Designing a minibinder against a shark interleukin-17F-like protein

An arginine on one strand of the target offers a binder two kinds of chemistry: a positively charged tip and a long, greasy stem. The target is an interleukin-17F-like protein from the shark family Hemiscylliidae, possibly just one domain of it, and the binder is an 80-residue helical miniprotein. Every structure and binding outcome here comes from a computer prediction, not from a measurement.

Target sequence: MLLLVDQLCCTKGERHRYHRSQRGNHQLPPFPISESEAQAHFSRLDSELSKSTGCVEEKGTPQDYSSLSLSPWKYRVCTDPNRYPPEIREAQCLRKDCLIPGMKSSPNIRIHLDSIPLSYTMDVWYRRRSGGRIQLIRTTQEVPIGCTCVRQRRLRH

Starting binder: NSTIRRLEKSIEELKSGNITKERAEQHEVKLAHKLGEYRSEIEAAFDAYIDDPSEENRQRVISLLERILEEVRREAAENQ

That arginine is R128. The binder's second helix lies across it and the nearby strand residues Y126, I137 and T139, while the third helix runs from a target loop around S50 back toward R128. Each variant is compared with the baseline, the best design so far. Mutations always belong to the binder, and the residues they are said to touch belong to the target.

Does Q26E+K30R leave binding intact? The binder's Q26 and K30 both rest against T139, and K30 hydrogen bonds to the backbone of T140. Predicted binding is essentially untouched, so the baseline stays. Both new side chains hydrogen bond to T139, and R30 keeps the link to T140. This polar edge seems to accept other long polar residues without rewarding the added bonds.

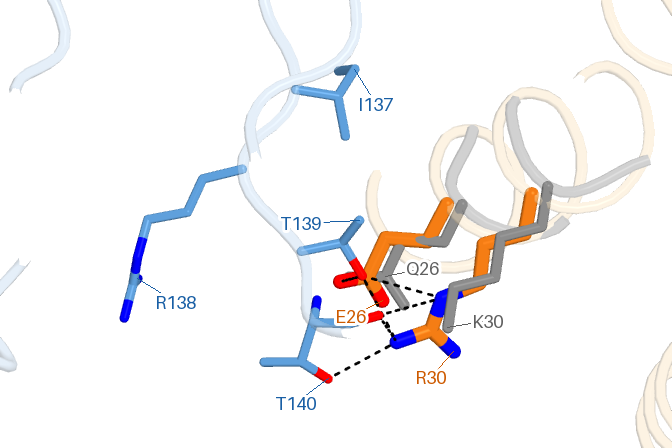
Q26E+K30R beside target T139 and T140, with old side chains in gray, new ones in orange and target residues in blue. Only one of the repeated predictions is pictured each time, with dashes for its possible hydrogen bonds; the text counts only contacts that most of the models share.

Is V29L+G36P+S40D likely to strengthen binding? V29 nestles against Y126 and R128, G36 grazes K51 and T53, and S40 brushes K51. No, it probably weakens binding greatly, and no reliable complex emerges. Leucine may crowd the space that valine fills, or proline may distort the loop between the helices.

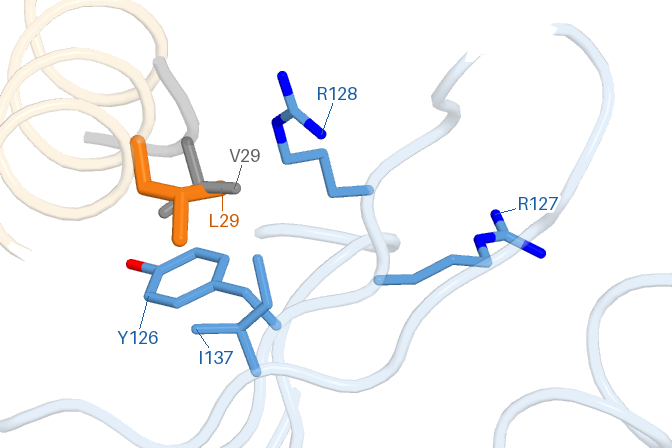
V29L near target Y126, R128 and I137.

How does binding shift, if at all, with V29M+H33Y+R39Q? Beside V29 and its contacts with Y126 and R128, the binder's H33 lies against D80 and Y126 and hydrogen bonds to D80 and T53. R39 bonds to the backbone of S50. Predicted binding shifts sharply downward, leaving the binder's placement uncertain. Two residues grow at the center of the interface while a third loses reach and charge, and any of these could be responsible.

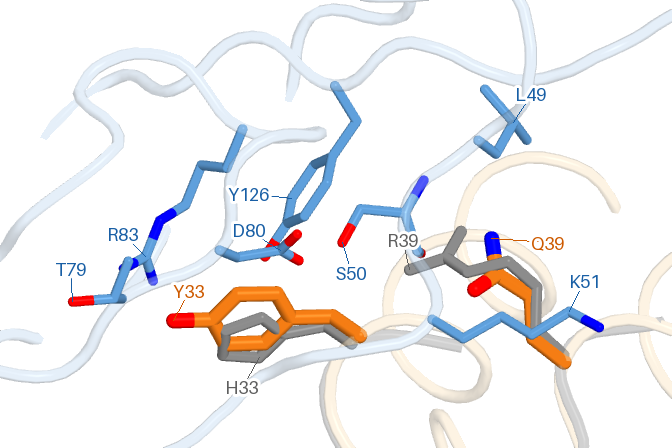
H33Y and R39Q near target S50, D80 and Y126, with the variant overlaid on the baseline pose.

Does binding survive E22D+E25D+K30M? E22 has no lasting partner, and K30 meets T139 and T140. E25 lies along R128 and I137, forming a salt bridge with R128 and a hydrogen bond with Q135. No, the prediction is far poorer, with no trustworthy docking. Aspartate at 25 may be too short to cover the same surface, and methionine at 30 has no amino group to offer the target's backbone.

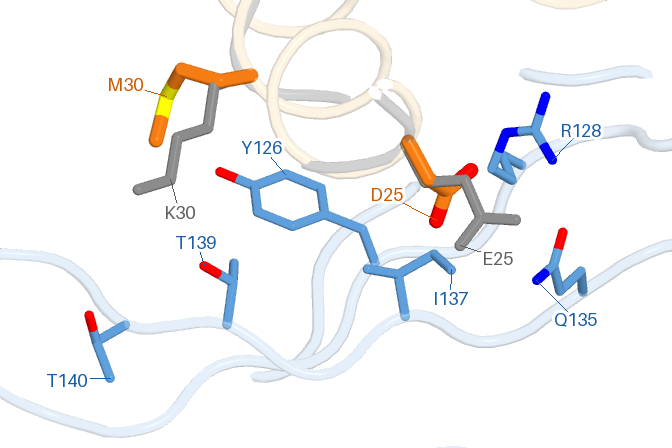
E25D and K30M near target R128, I137 and T140, with the variant overlaid on the baseline pose.

Is K30R+S40L likely to help, given that K30 contacts T139 and T140 while S40 only skims K51? No, it probably does severe harm, and the model cannot settle on a complex. K30R was tolerated alongside Q26E, so suspicion falls on a greasy leucine beside the target's charged K51, though the faint original contact hardly explains so large a loss.

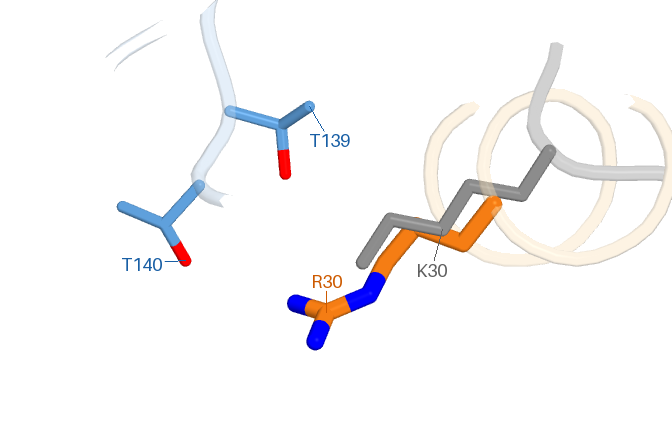
K30R beside target T139 and T140.

Which way does binding move with Q26H+R39N+D47Y? Q26 leans on T139, R39 reaches the S50 backbone, and D47 forms a salt bridge with R128. It moves far downward in the prediction, and no dependable arrangement appears. The variant strips a charge partner from R128 and shortens the side chain that reaches the loop, which may loosen both ends of the third helix's footprint.

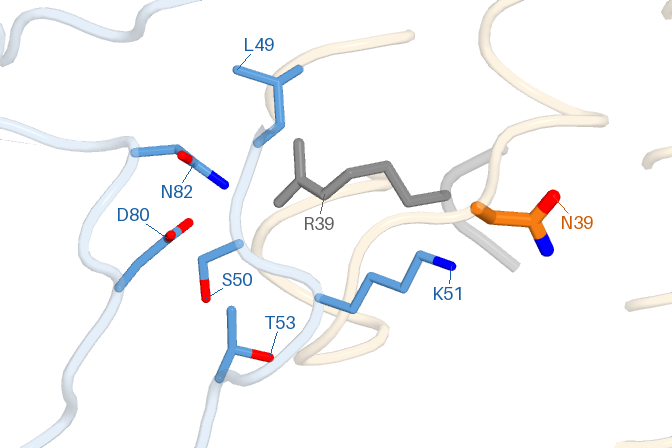
R39N near target L49, S50 and K51, with the variant overlaid on the baseline pose.

Does E25M+D47E+D51E leave binding intact? E25 and D47 both pair with the charge of R128, E25 also touches I137 and Q135, and the binder's D51 has no regular contact. Yes, and it improves predicted binding, so this variant becomes the baseline. M25 gives up the polar bonds but still lies against R128 and I137, E47 keeps its salt bridge, and E51 stays free. Methionine plausibly suits the nonpolar patch formed by the arginine stem and the isoleucine, although the three mutations share the credit.

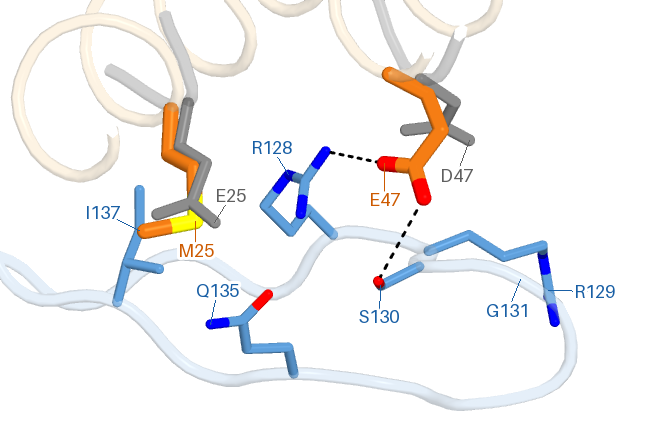
E25M and D47E around target R128, Q135 and I137.

Is E22M+E28K+E47K likely to tighten the complex? E22 remains unpartnered, whereas E28 and E47 each form a salt bridge with R128. No, it probably weakens binding drastically, with no credible docking. Lysines replace the acids around a positive arginine, so repulsion is the natural suspect.

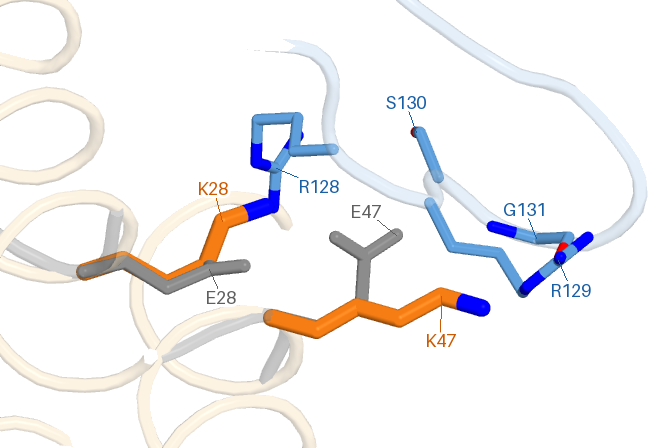
E28K and E47K near target R128 and R129, with the variant overlaid on the baseline pose.

How does binding respond to S40D+E47N, where S40 now has no steady partner and E47 pairs with R128? It shifts upward in the prediction, and both mutations join the baseline. D40 forms a salt bridge with K51, while N47 hydrogen bonds to R128 and the backbone of R129. An amide can donate as well as accept hydrogen bonds, which may suit this stretch of strand, but either mutation could drive the gain. S40D also appeared with V29L+G36P, whose poor showing now looks more attributable to those partners.

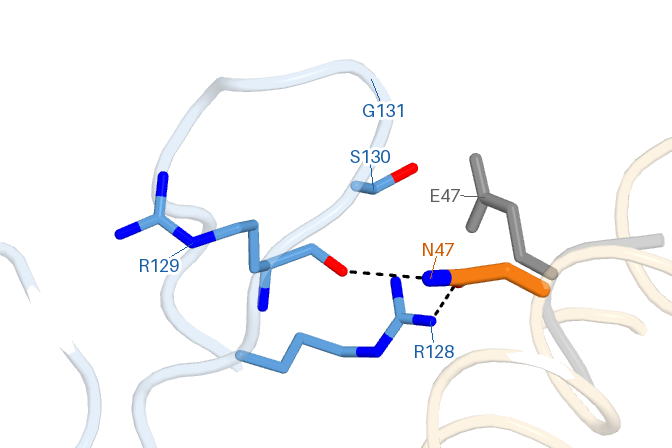
E47N beside target R128 and R129.

Does N47Q+E51V preserve binding? N47 bonds to R128 and the R129 backbone, and the binder's E51 just grazes S130. No, it impairs predicted binding. Q47 still reaches R128 but loses the backbone bond, and V51 makes no lasting contact. The extra carbon in glutamine may carry its amide out of position.

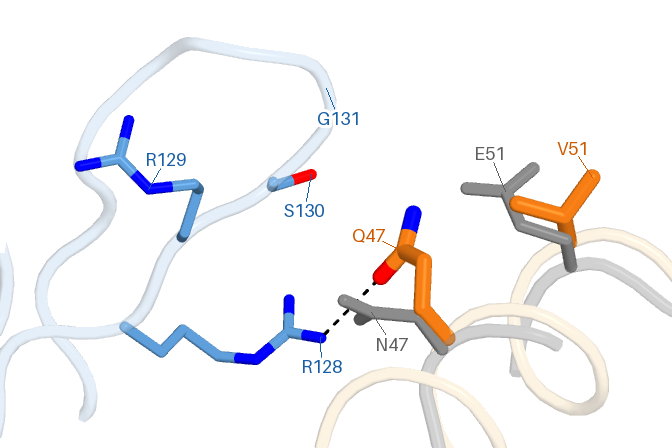
N47Q+E51V near target R128, R129 and S130.

Is V29T+R39K+E43Q likely to strengthen binding? In this baseline V29 touches Y126, R128 and I137, R39 lies on L49 and bonds to the S50 backbone, and E43 skims L49 and R129. No, it probably weakens it greatly, and the binder finds no convincing position. The mutations look conservative, but threonine puts a hydroxyl into a nonpolar contact, and lysine lacks arginine's broad hydrogen bonding tip.

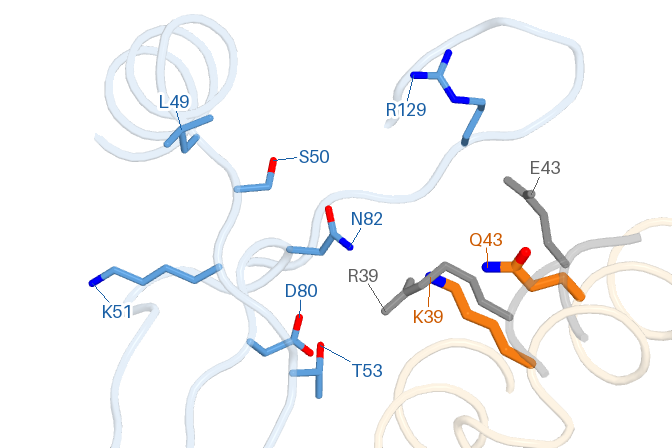
R39K and E43Q near target L49, S50 and R129.

What happens to binding with Q26E+E28L+R39I? Q26 rests on T139, E28 pairs with R128, and R39 holds L49 and S50. The modelled binding drops steeply, with no reliable complex. Q26E was tolerated earlier, so the likelier causes are the two nonpolar replacements, which can supply neither the salt bridge nor the side-chain hydrogen bond.

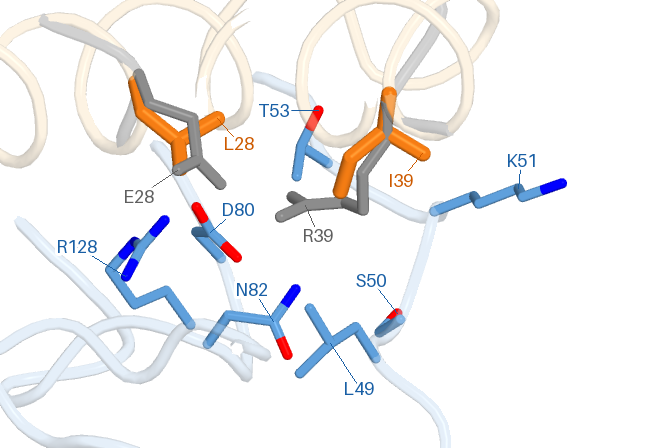
E28L and R39I near target R128, L49 and S50, with the variant overlaid on the baseline pose.

Does E43M+N47D leave binding intact, when E43 only brushes L49 and R129 and N47 bonds to R128 and the R129 backbone? No, predicted binding is weaker. M43 settles against L49, D47 forms a salt bridge with R128, and the binder's M25 gains contact with Q135, but the R129 backbone bond disappears. As with glutamine at 47, its loss accompanies a decline, suggesting that it matters, although another mutation is present both times.

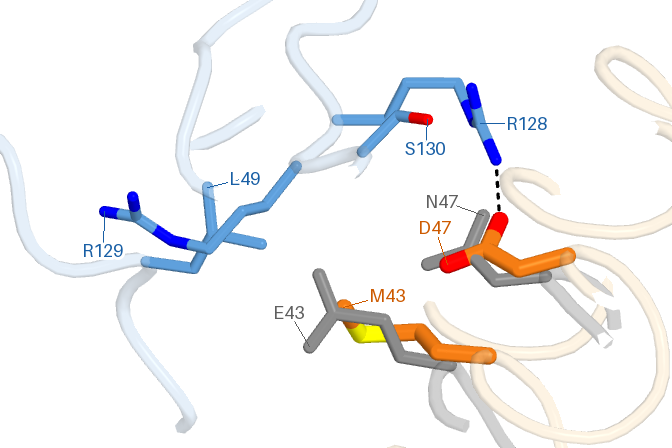
E43M+N47D near target L49, R128 and R129.

Is V29Y+H33W likely to improve the fit? V29 sits against Y126, R128 and I137. H33 lies on D80 and Y126 and hydrogen bonds to T53, D80 and R83. No, it probably weakens binding by a wide margin. The binder moves, with Y29 touching V124, Y126 and T139 and bonding to R83 and Q141, and W33 lying against C78 and Q141. The binder's K30 and R39 lose their bonds to the target's backbone, though K30 finds another to T140. The large rings seem to find room only by displacing the binder.

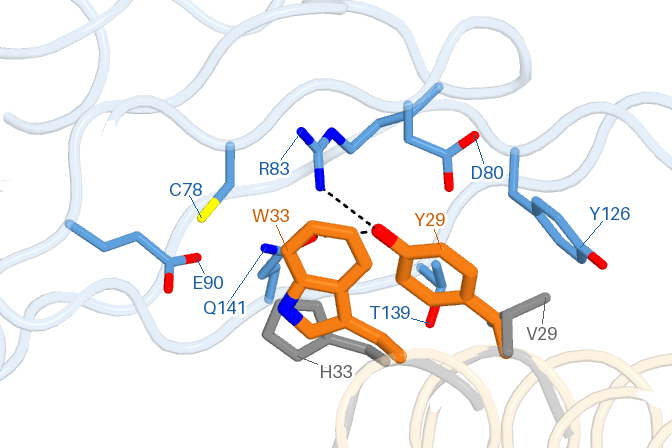
V29Y+H33W near target C78, R83, Y126 and Q141, with the baseline binder overlaid on the new pose.

How does binding shift with R39Y+I50V+E51K? R39 engages L49 and the S50 backbone, while the binder's I50 and E51 lightly touch R128 and S130, respectively. The predicted shift is downward. Y39 lies against L49 and K51 and bonds to N82 instead of S50, and the binder's V50 and K51 have no steady partners. E43 gains a salt bridge with R129, but H33 loses contact with Y126. Tyrosine appears to be only a partial substitute for arginine here.

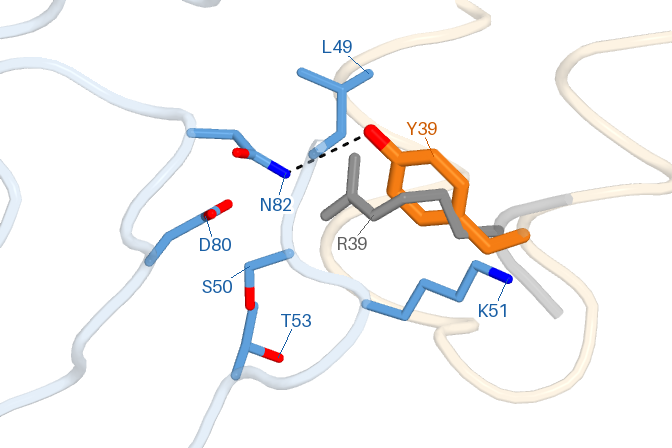
R39Y near target L49, S50, K51 and N82.

Does D40E+E51A leave binding intact, given that D40 pairs with the target's K51 and E51 skims S130? Yes, predicted binding is about the same, and the baseline is kept. E40 maintains the salt bridge, and A51 makes no regular contact. Either acid seems able to reach the flexible lysine, and binder position 51 appears to contribute little.

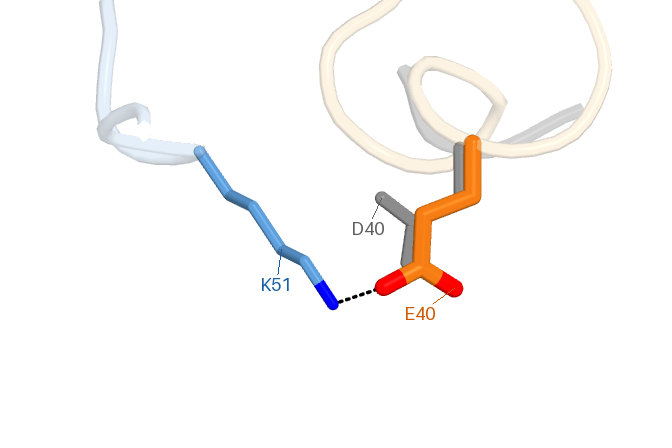
D40E beside target K51.

Is H33Y+E43Q likely to strengthen binding? H33 links T53, D80, R83 and Y126, while E43 sits at the fringe of L49 and R129. No, it probably weakens it severely. Y33 keeps only its packing against D80, Q43 remains marginal, and the binder's M25 picks up Q135. The lost hydrogen bonds suggest that the compact histidine ring fits this polar spot in a way tyrosine cannot.

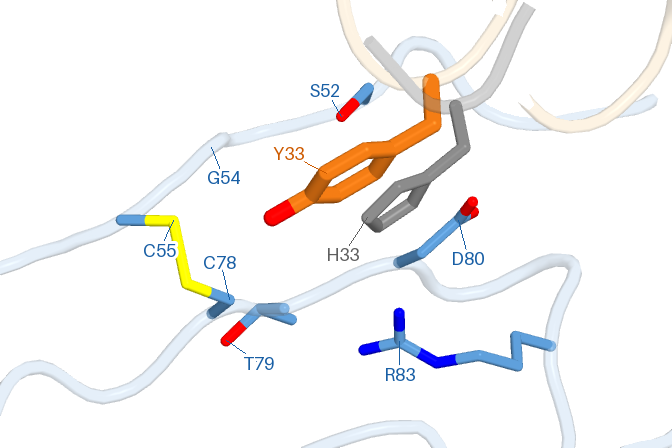
H33Y near target D80 and R83.

Where does E43K+N47L take binding? E43 lies loosely by L49 and R129, and N47 bonds to R128 and the R129 backbone. Predicted binding falls a long way, and no believable complex forms. Leucine cannot make the amide's bonds, and lysine brings positive charge toward the target's arginines, so both may contribute.

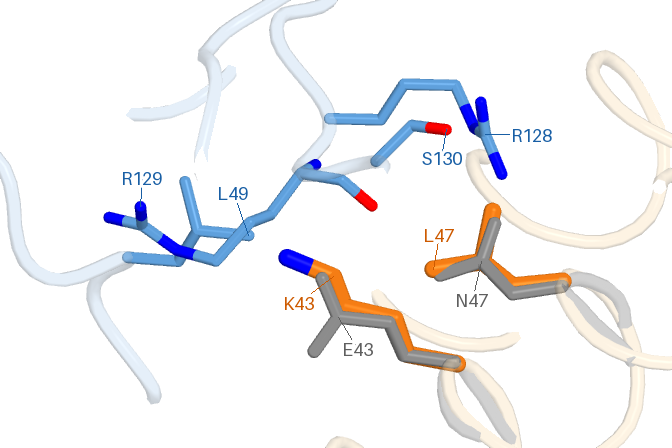
E43K+N47L near target L49, R128 and R129, with the variant overlaid on the baseline pose.

Does binding hold up under K30N+R39G? K30 contacts T139 and the T140 backbone, and R39 contacts L49 and the S50 backbone. No, the prediction is weaker. N30 bonds to T139 and still reaches the T140 backbone, and Q26 gains contact with I137, but G39 has no steady partner and H33 loses its backbone bond to T53. The hold on the target's loop probably suffers. Why glycine keeps the binder docked when milder replacements of R39 did not is unclear, though their companion mutations differ.

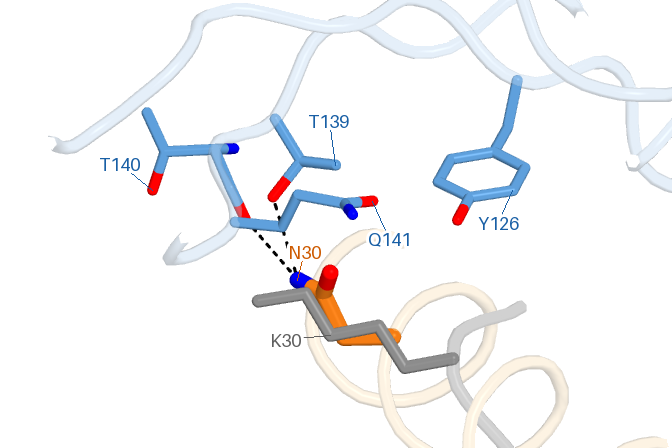
K30N beside target T139 and T140.

The best design overall is the baseline reached with S40D+E47N, which differs from the start by E25M+S40D+D47N+D51E. It is predicted to bind better than the starting design, through a confidently modelled interface.

Final binder: NSTIRRLEKSIEELKSGNITKERAMQHEVKLAHKLGEYRDEIEAAFNAYIEDPSEENRQRVISLLERILEEVRREAAENQ

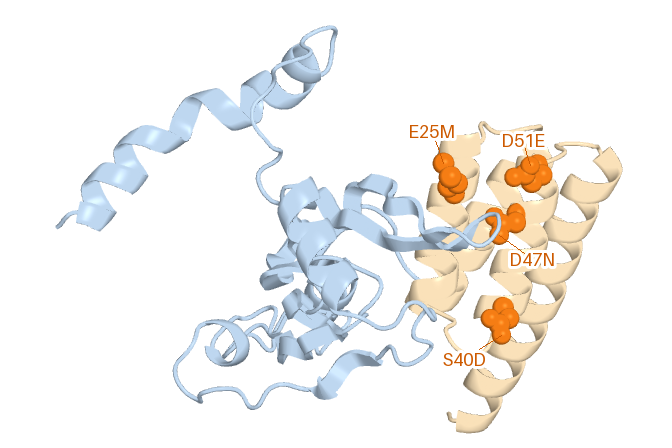
The final complex, with the target in pale blue, the binder in pale orange and the side chains that differ from the start as orange spheres.

So what does this target want from a binder? Mutations were always tested in groups, so each preference is an inference. The predictions favor surrounding the target's R128 with mixed chemistry: methionine at binder position 25 along its stem and I137, glutamate at 28 for its charge, and asparagine at 47 to bond with both it and the R129 backbone. At the center they favor a small, nonpolar valine at 29 against Y126 and a histidine at 33 by D80 and R83. At the loop they favor arginine at 39 for L49 and the S50 backbone, and either acid at 40 for the target's K51.

Binder positions 26 and 30 accept some other polar side chains, and position 51 seems to matter little. The predictions argue against larger residues at 29 or 33, replacing R39, removing the acid at 28, placing nonpolar residues at 40 or 47, and bringing lysines near R128 and R129. They also favor leaving E43 in place despite its faint contacts, since every variant that changes it fares worse.